Biochemist: The target is the virulence membrane protein PagC from Salmonella typhimurium: DTNAFSVGYAQSKVQDFKNIRGVNVKYRYEDDSPVSFISSLSYLYGDRQASGSVEPEGIHYHDKFEVKYGSLMVGPAYRLSDNFSLYALAGVGTVKATFKEHSTQDGDSFSNKISSRKTGFAWGAGVQMNPLENIVVDVGYEGSNISSTKINGFNVGVGYRF

The starting minibinder is: DETMKFAKKFAKFVRNNFLNSPNGIEIVEEKEGDDYVYYYFKDKKTGFEIYFLVEKDPDDGSIFIALSIRPAQ

Structural biologist: All the structures and binding outcomes here are computed predictions, not measurements.

Biochemist: Is the mutation V14M bad news for binding?

Structural biologist: No, it's very good news for predicted binding. In the binder's helix, Met14 rests against target Phe5, as valine did. Binder Phe10 now also reaches that ring, and binder Thr3 meets target Tyr43. The longer, flexible side chain may help the helix settle. This becomes the working design.

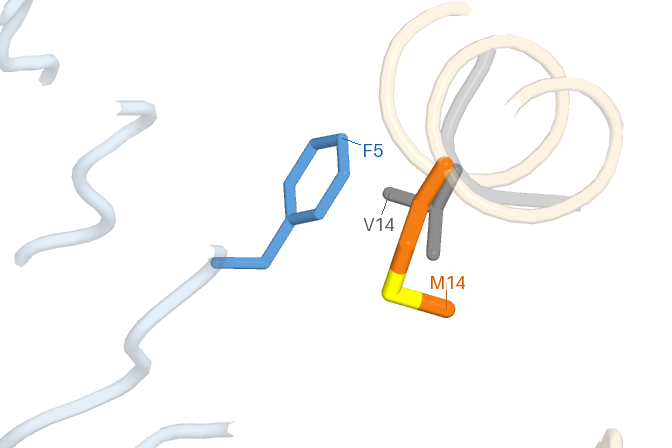
V14M beside target Phe5, with the old side chain gray, the new one orange and target residues blue. Dashes in these pictures mark polar contacts in a single prediction; the text goes by what most predictions agree on, which may be fewer bonds.

Biochemist: Is binding gained or reduced with F6Y?

Structural biologist: Neither; predicted binding is about the same. The helix's Phe6 touches target Leu41, whereas tyrosine finds no steady partner. Binder Phe10 picks up that leucine, perhaps compensating. We keep phenylalanine.

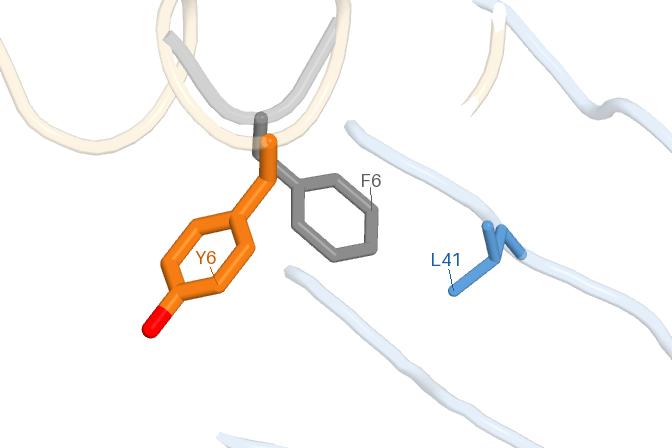
F6Y near target Leu41.

Biochemist: Verdict on T3L+I50L+I65Y+L67V?

Structural biologist: Predicted to be detrimental, and the binder sits differently. On the target, Tyr9 replaces Tyr43 as the partner of binder position 3, and Phe84 and Met129 replace Tyr160 for position 50. Binder Tyr65 and Val67 leave the patch around target Val7, the former for a backbone hydrogen bond with target Tyr141, the latter for target Val127 and Val139. No single mutation can be blamed, and none is kept.

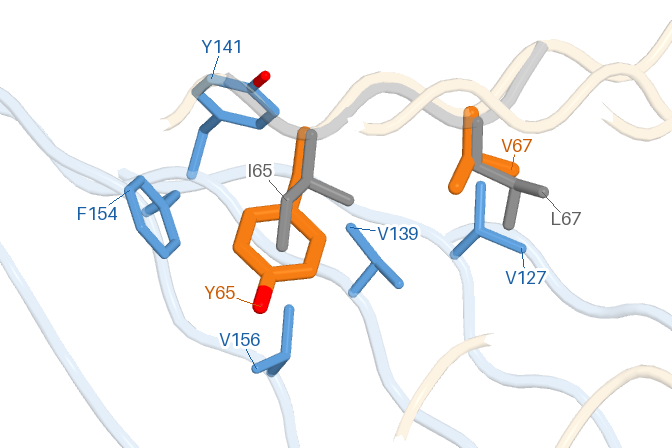
I65Y+L67V near target Val127, Val139, Tyr141, Phe154 and Val156, with the old binder overlaid on the new pose.

Biochemist: Would I69T hurt the binder's grip?

Structural biologist: Yes, it is expected to weaken binding greatly, leaving no reliable placement. Ile69, on the binder's fourth strand, lies against target Ile135, Gly159 and Tyr160. Threonine is smaller and polar, so it probably covers this hydrophobic patch poorly. Isoleucine stays.

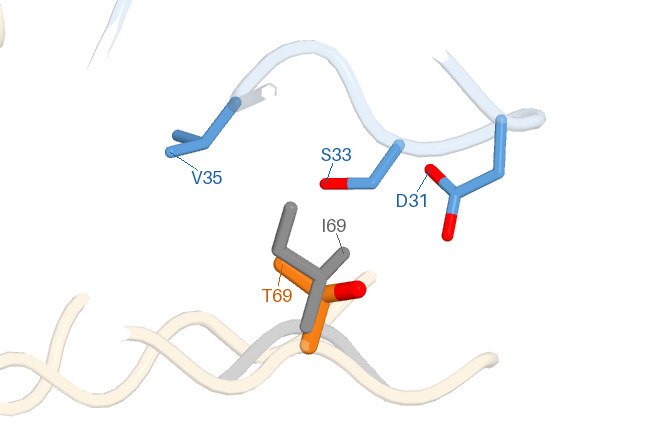
I69T near target Asp31, Ser33 and Val35, with the old binder overlaid on the new pose.

Biochemist: Does F6E+N17M+I50F+L67F strengthen or weaken the complex?

Structural biologist: It weakens the modelled complex sharply, and the arrangement becomes uncertain. The original residues touch target Leu41, Phe5, Tyr160, Val7 and Gly159. A charge beside leucine or two bulky rings on the strands could be responsible, but their effects can't be separated. The candidate is dropped.

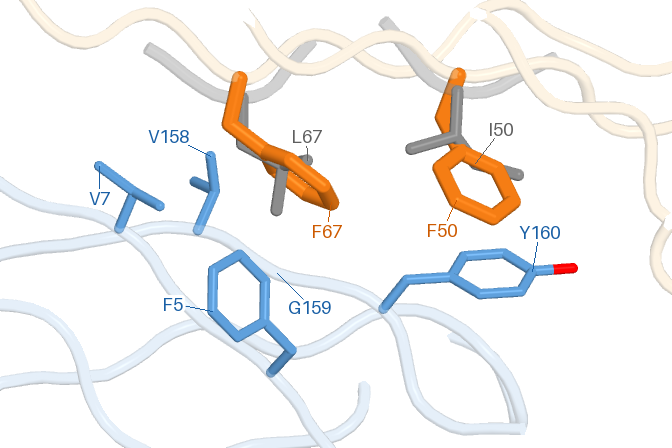
I50F+L67F with target Phe5, Val7, Val158, Gly159 and Tyr160.

Biochemist: If we introduce F48W, should we expect improvement?

Structural biologist: No, expect a decline. On the binder's third strand, tryptophan keeps target Ile135 and Tyr160 and adds Leu132. However, binder Thr3, Ile65 and Ile69 lose target Tyr43, Val23 and Ile135, respectively. The larger ring may gain locally while disturbing the wider fit, so we leave it out.

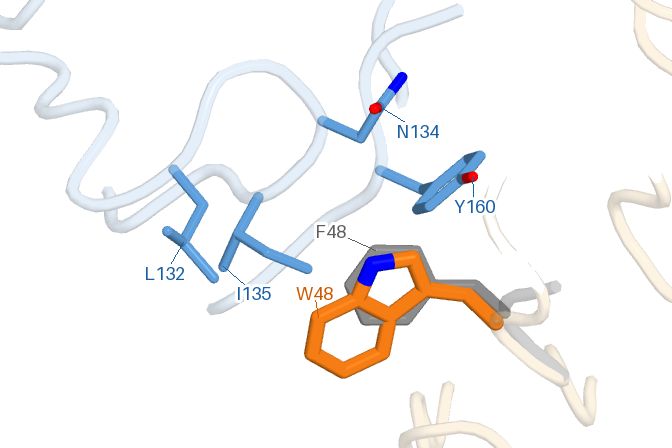
F48W among target Leu132, Asn134, Ile135 and Tyr160.

Biochemist: Is F18I+D43L+I50M+L67F bad news for binding?

Structural biologist: Yes, very bad news in the prediction, which yields no trustworthy pose. Binder Phe18, Asp43 and Ile50 all contact target Tyr160, and leucine cannot replace the aspartate's hydrogen bond. Disrupting that cluster is a plausible cause, though the change beside target Val7 could contribute. We keep none of them.

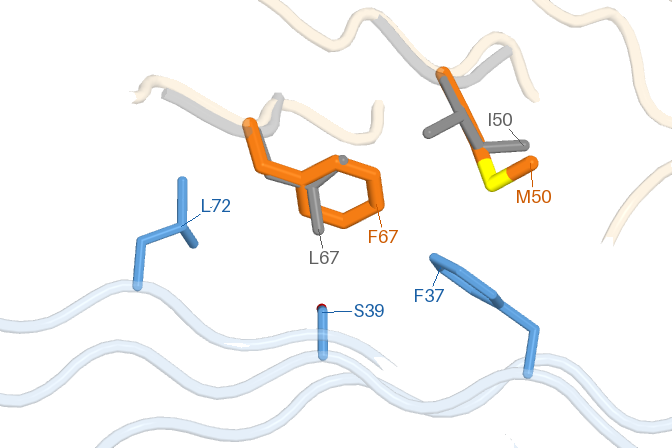
I50M+L67F near target Phe37, Ser39 and Leu72, with the old binder overlaid on the new pose.

Biochemist: Is binding gained or reduced with F18D+N23I+I25V+L67V?

Structural biologist: Predicted binding is greatly reduced, with no convincing placement. In the working design, Phe18 meets target Tyr160 and Phe162, while binder Ile25 leans on the latter and binder Asn23 grazes it. Burying aspartate among those rings is probably costly, but this candidate doesn't isolate it. We discard the set.

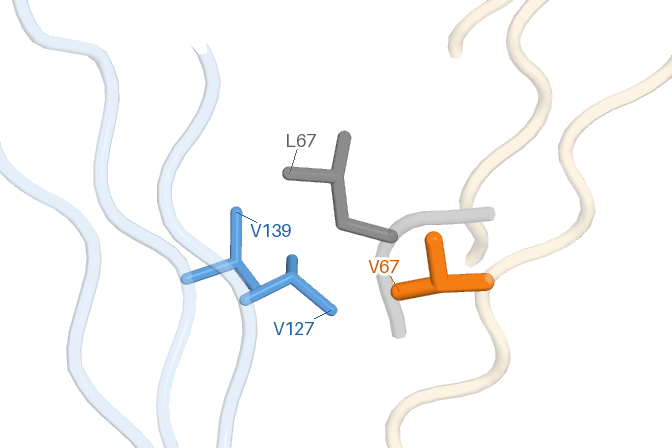
L67V near target Val127 and Val139, with the old binder overlaid on the new pose.

Biochemist: Verdict on L67M?

Structural biologist: Beneficial, by the prediction. Like leucine, methionine on the binder's fourth strand touches target Val7 and Gly159, and binder Phe52 now reaches that valine too. Glycine has no side chain, and an unbranched, flexible partner may fit the space above it better. Met67 joins the working design.

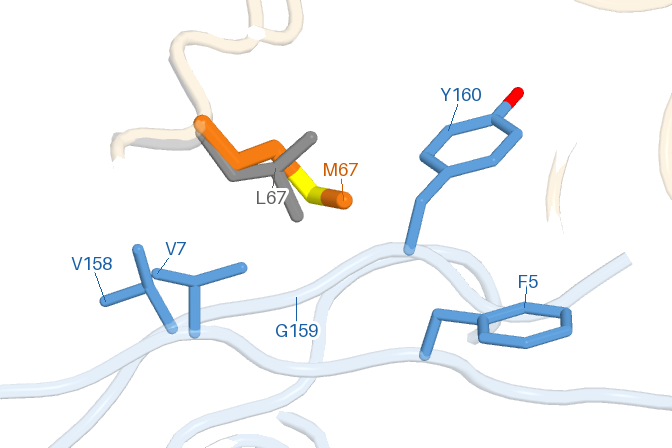
L67M with target Phe5, Val7, Val158, Gly159 and Tyr160.

Biochemist: Would I25T hurt the binder's grip?

Structural biologist: Yes, it weakens predicted binding. Ile25, on the binder's first strand, presses against target Phe162, which threonine only brushes. Binder Asn17 picks up that ring, but binder Ile69 loses target Ile135. The ring seems to prefer the larger hydrophobic neighbor, so isoleucine stays.

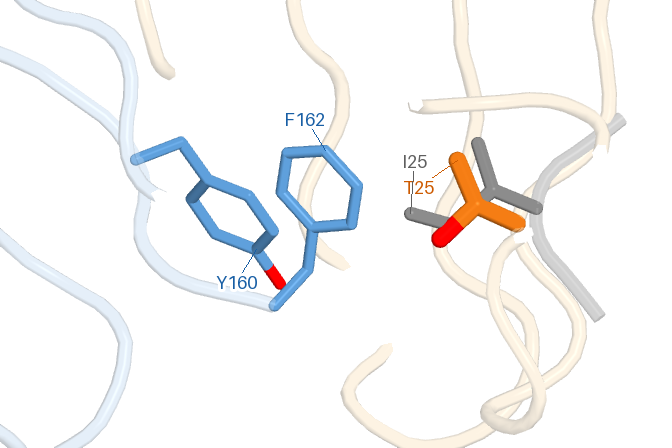
I25T beside target Tyr160 and Phe162.

Biochemist: Does N17K strengthen or weaken the complex?

Structural biologist: It strengthens the modelled complex. This helix position keeps target Phe5 and adds target Phe162. Lysine's long hydrocarbon stem can lie along aromatic rings while its charge stays exposed, which may explain the gain. We carry Lys17 forward.

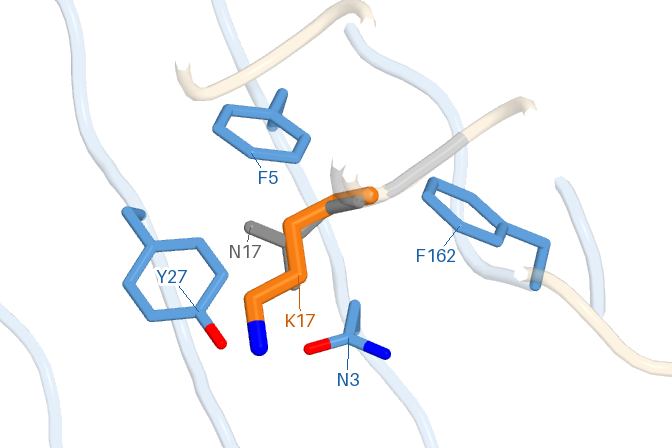
N17K with target Asn3, Phe5, Tyr27 and Phe162.

Biochemist: If we introduce P71L, should we expect improvement?

Structural biologist: No, expect no meaningful change. Neither residue in this binder loop holds a steady contact. Binder Phe6 and Phe52 lose target Leu41 and Val7, apparently at little cost. Proline stays.

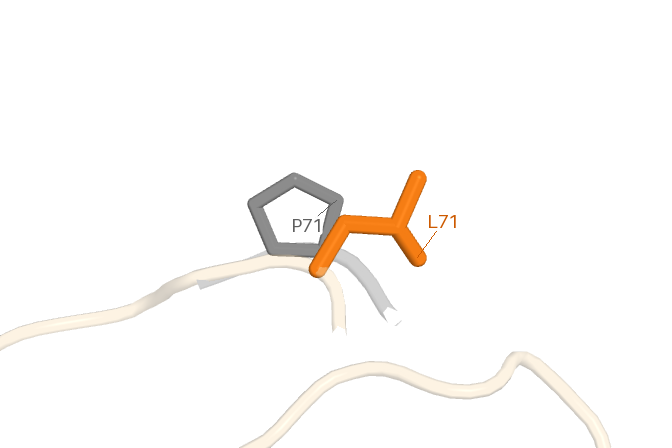
P71L, with no target residue close enough to draw.

Biochemist: Is F48N bad news for binding?

Structural biologist: No, it's predicted to be neither good nor bad. Asparagine gives up target Ile135 but stays against target Tyr160 and hydrogen-bonds to it. Elsewhere, binder Ser62 hydrogen-bonds to target Tyr45, binder Lys17 trades target Phe162 for Tyr27, and binder Phe52 leaves target Val7. Gains and losses may cancel, and the working design stands.

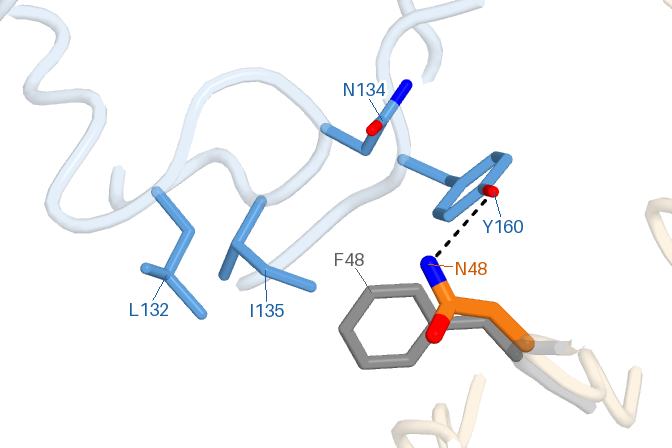
F48N among target Leu132, Asn134, Ile135 and Tyr160.

Biochemist: Is binding gained or reduced with M67L?

Structural biologist: Reduced, in the prediction. Leucine still touches target Val7 and Gly159, but binder Phe52 loses that valine. This mirrors the earlier gain and supports keeping methionine.

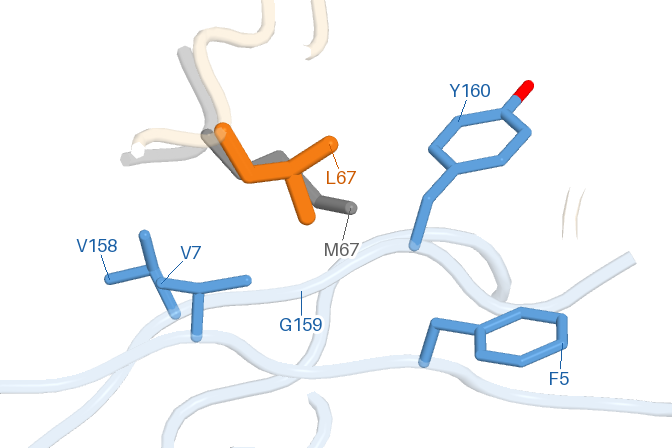
M67L with target Phe5, Val7, Val158, Gly159 and Tyr160.

Biochemist: Verdict on F10L+F48E+I65F+A66Y?

Structural biologist: Strongly detrimental to predicted binding. Binder position 10 exchanges target Phe5 and Val25 for Leu41, and binder Glu48 hydrogen-bonds to target Tyr160 but loses Ile135. Binder Phe65 keeps isoleucine's partners, while position 66 still only skims target Val7, which binder Phe52 and Met67 both lose. Removing the helix's ring may matter, but it isn't tested alone. We drop the candidate.

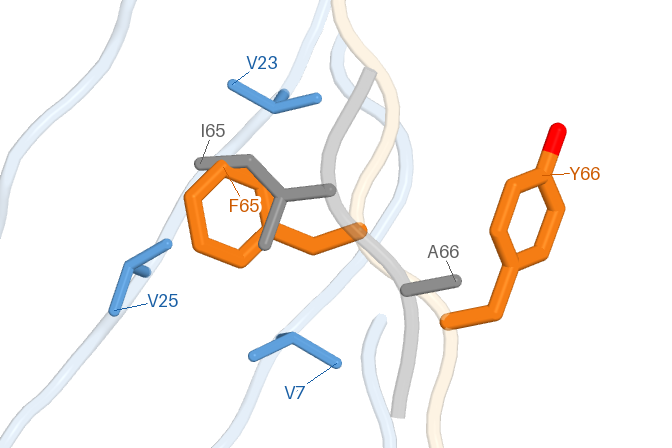
I65F+A66Y beside target Val7, Val23 and Val25.

Biochemist: Would T3A+F6I+K17H+F48N hurt the binder's grip?

Structural biologist: No, it is expected to improve it slightly. Binder Ala3 keeps target Tyr43, binder Ile6 hardly reaches target Leu41, and binder His17 retains target Phe5 but not Phe162. Binder Asn48 again hydrogen-bonds to target Tyr160, and binder Phe10 replaces Phe52 and Met67 on target Val7. These contacts don't clearly explain the gain, and no single mutation earns the credit. All four enter the working design.

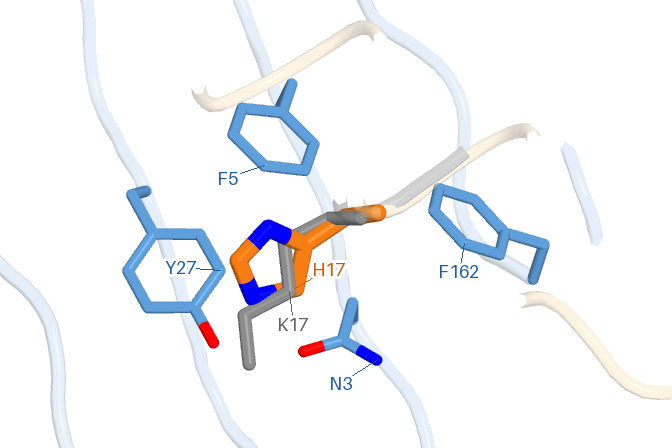
K17H with target Asn3, Phe5, Tyr27 and Phe162.

Biochemist: Does I50M strengthen or weaken the complex?

Structural biologist: It weakens the predicted complex. Either residue on the binder's third strand touches target Tyr160, while binder Phe52 and Met67 take target Val7 back from binder Phe10. The contacts leave the decline unexplained, though the stiffer, branched isoleucine may support the tyrosine better. Isoleucine stays.

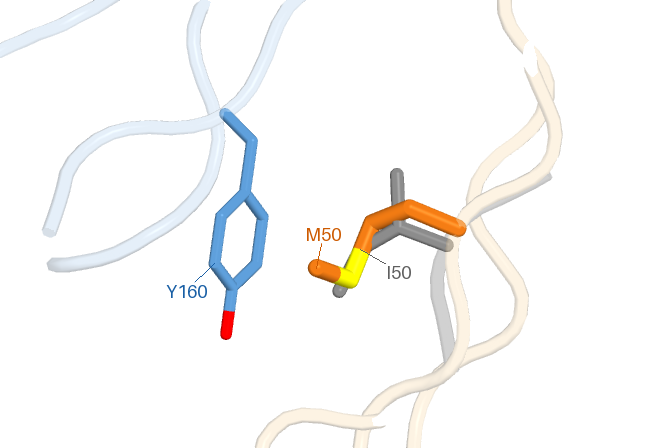
I50M beside target Tyr160.

Biochemist: Which design comes out best overall?

Structural biologist: The one carrying T3A+F6I+V14M+N17H+F48N+L67M, with a confidently modelled interface and far better predicted binding than the start: DEAMKIAKKFAKFMRNHFLNSPNGIEIVEEKEGDDYVYYYFKDKKTGNEIYFLVEKDPDDGSIFIAMSIRPAQ

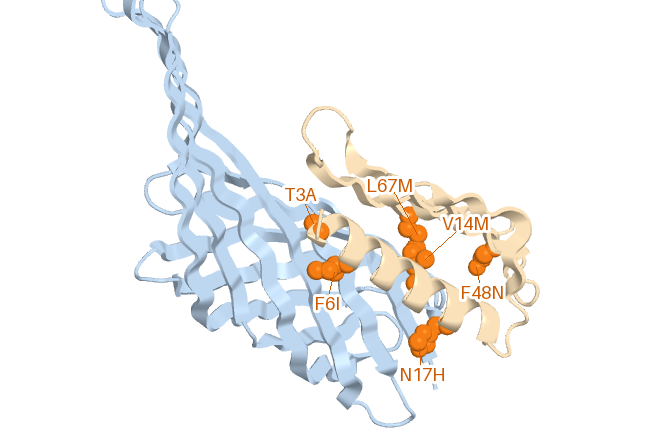
The whole final complex, with the target pale blue, the binder pale orange and side chains that differ from the start as orange spheres.

Biochemist: What does this target want from a binder?

Structural biologist: The predictions favor hydrophobic cover for its strands. Binder Phe10, Phe13, Met14 and Phe18 gather on target Phe5, joined by lysine or, in combination, histidine at position 17. Binder Ile25 covers target Phe162, and binder Ile65 spans target Val7, Val23 and Val25. Over target Gly159, they favor the binder's flexible Met67 and nonpolar Ile69.

Target Tyr160 takes both packing, including from binder Ile50, and hydrogen bonds, from binder Asp43, Thr46 and Asn48, although phenylalanine serves about equally at 48. In the binder, the predictions argue against threonine at 25 or 69, tryptophan at 48, methionine at 50, and changing several hydrophobic strand contacts at once.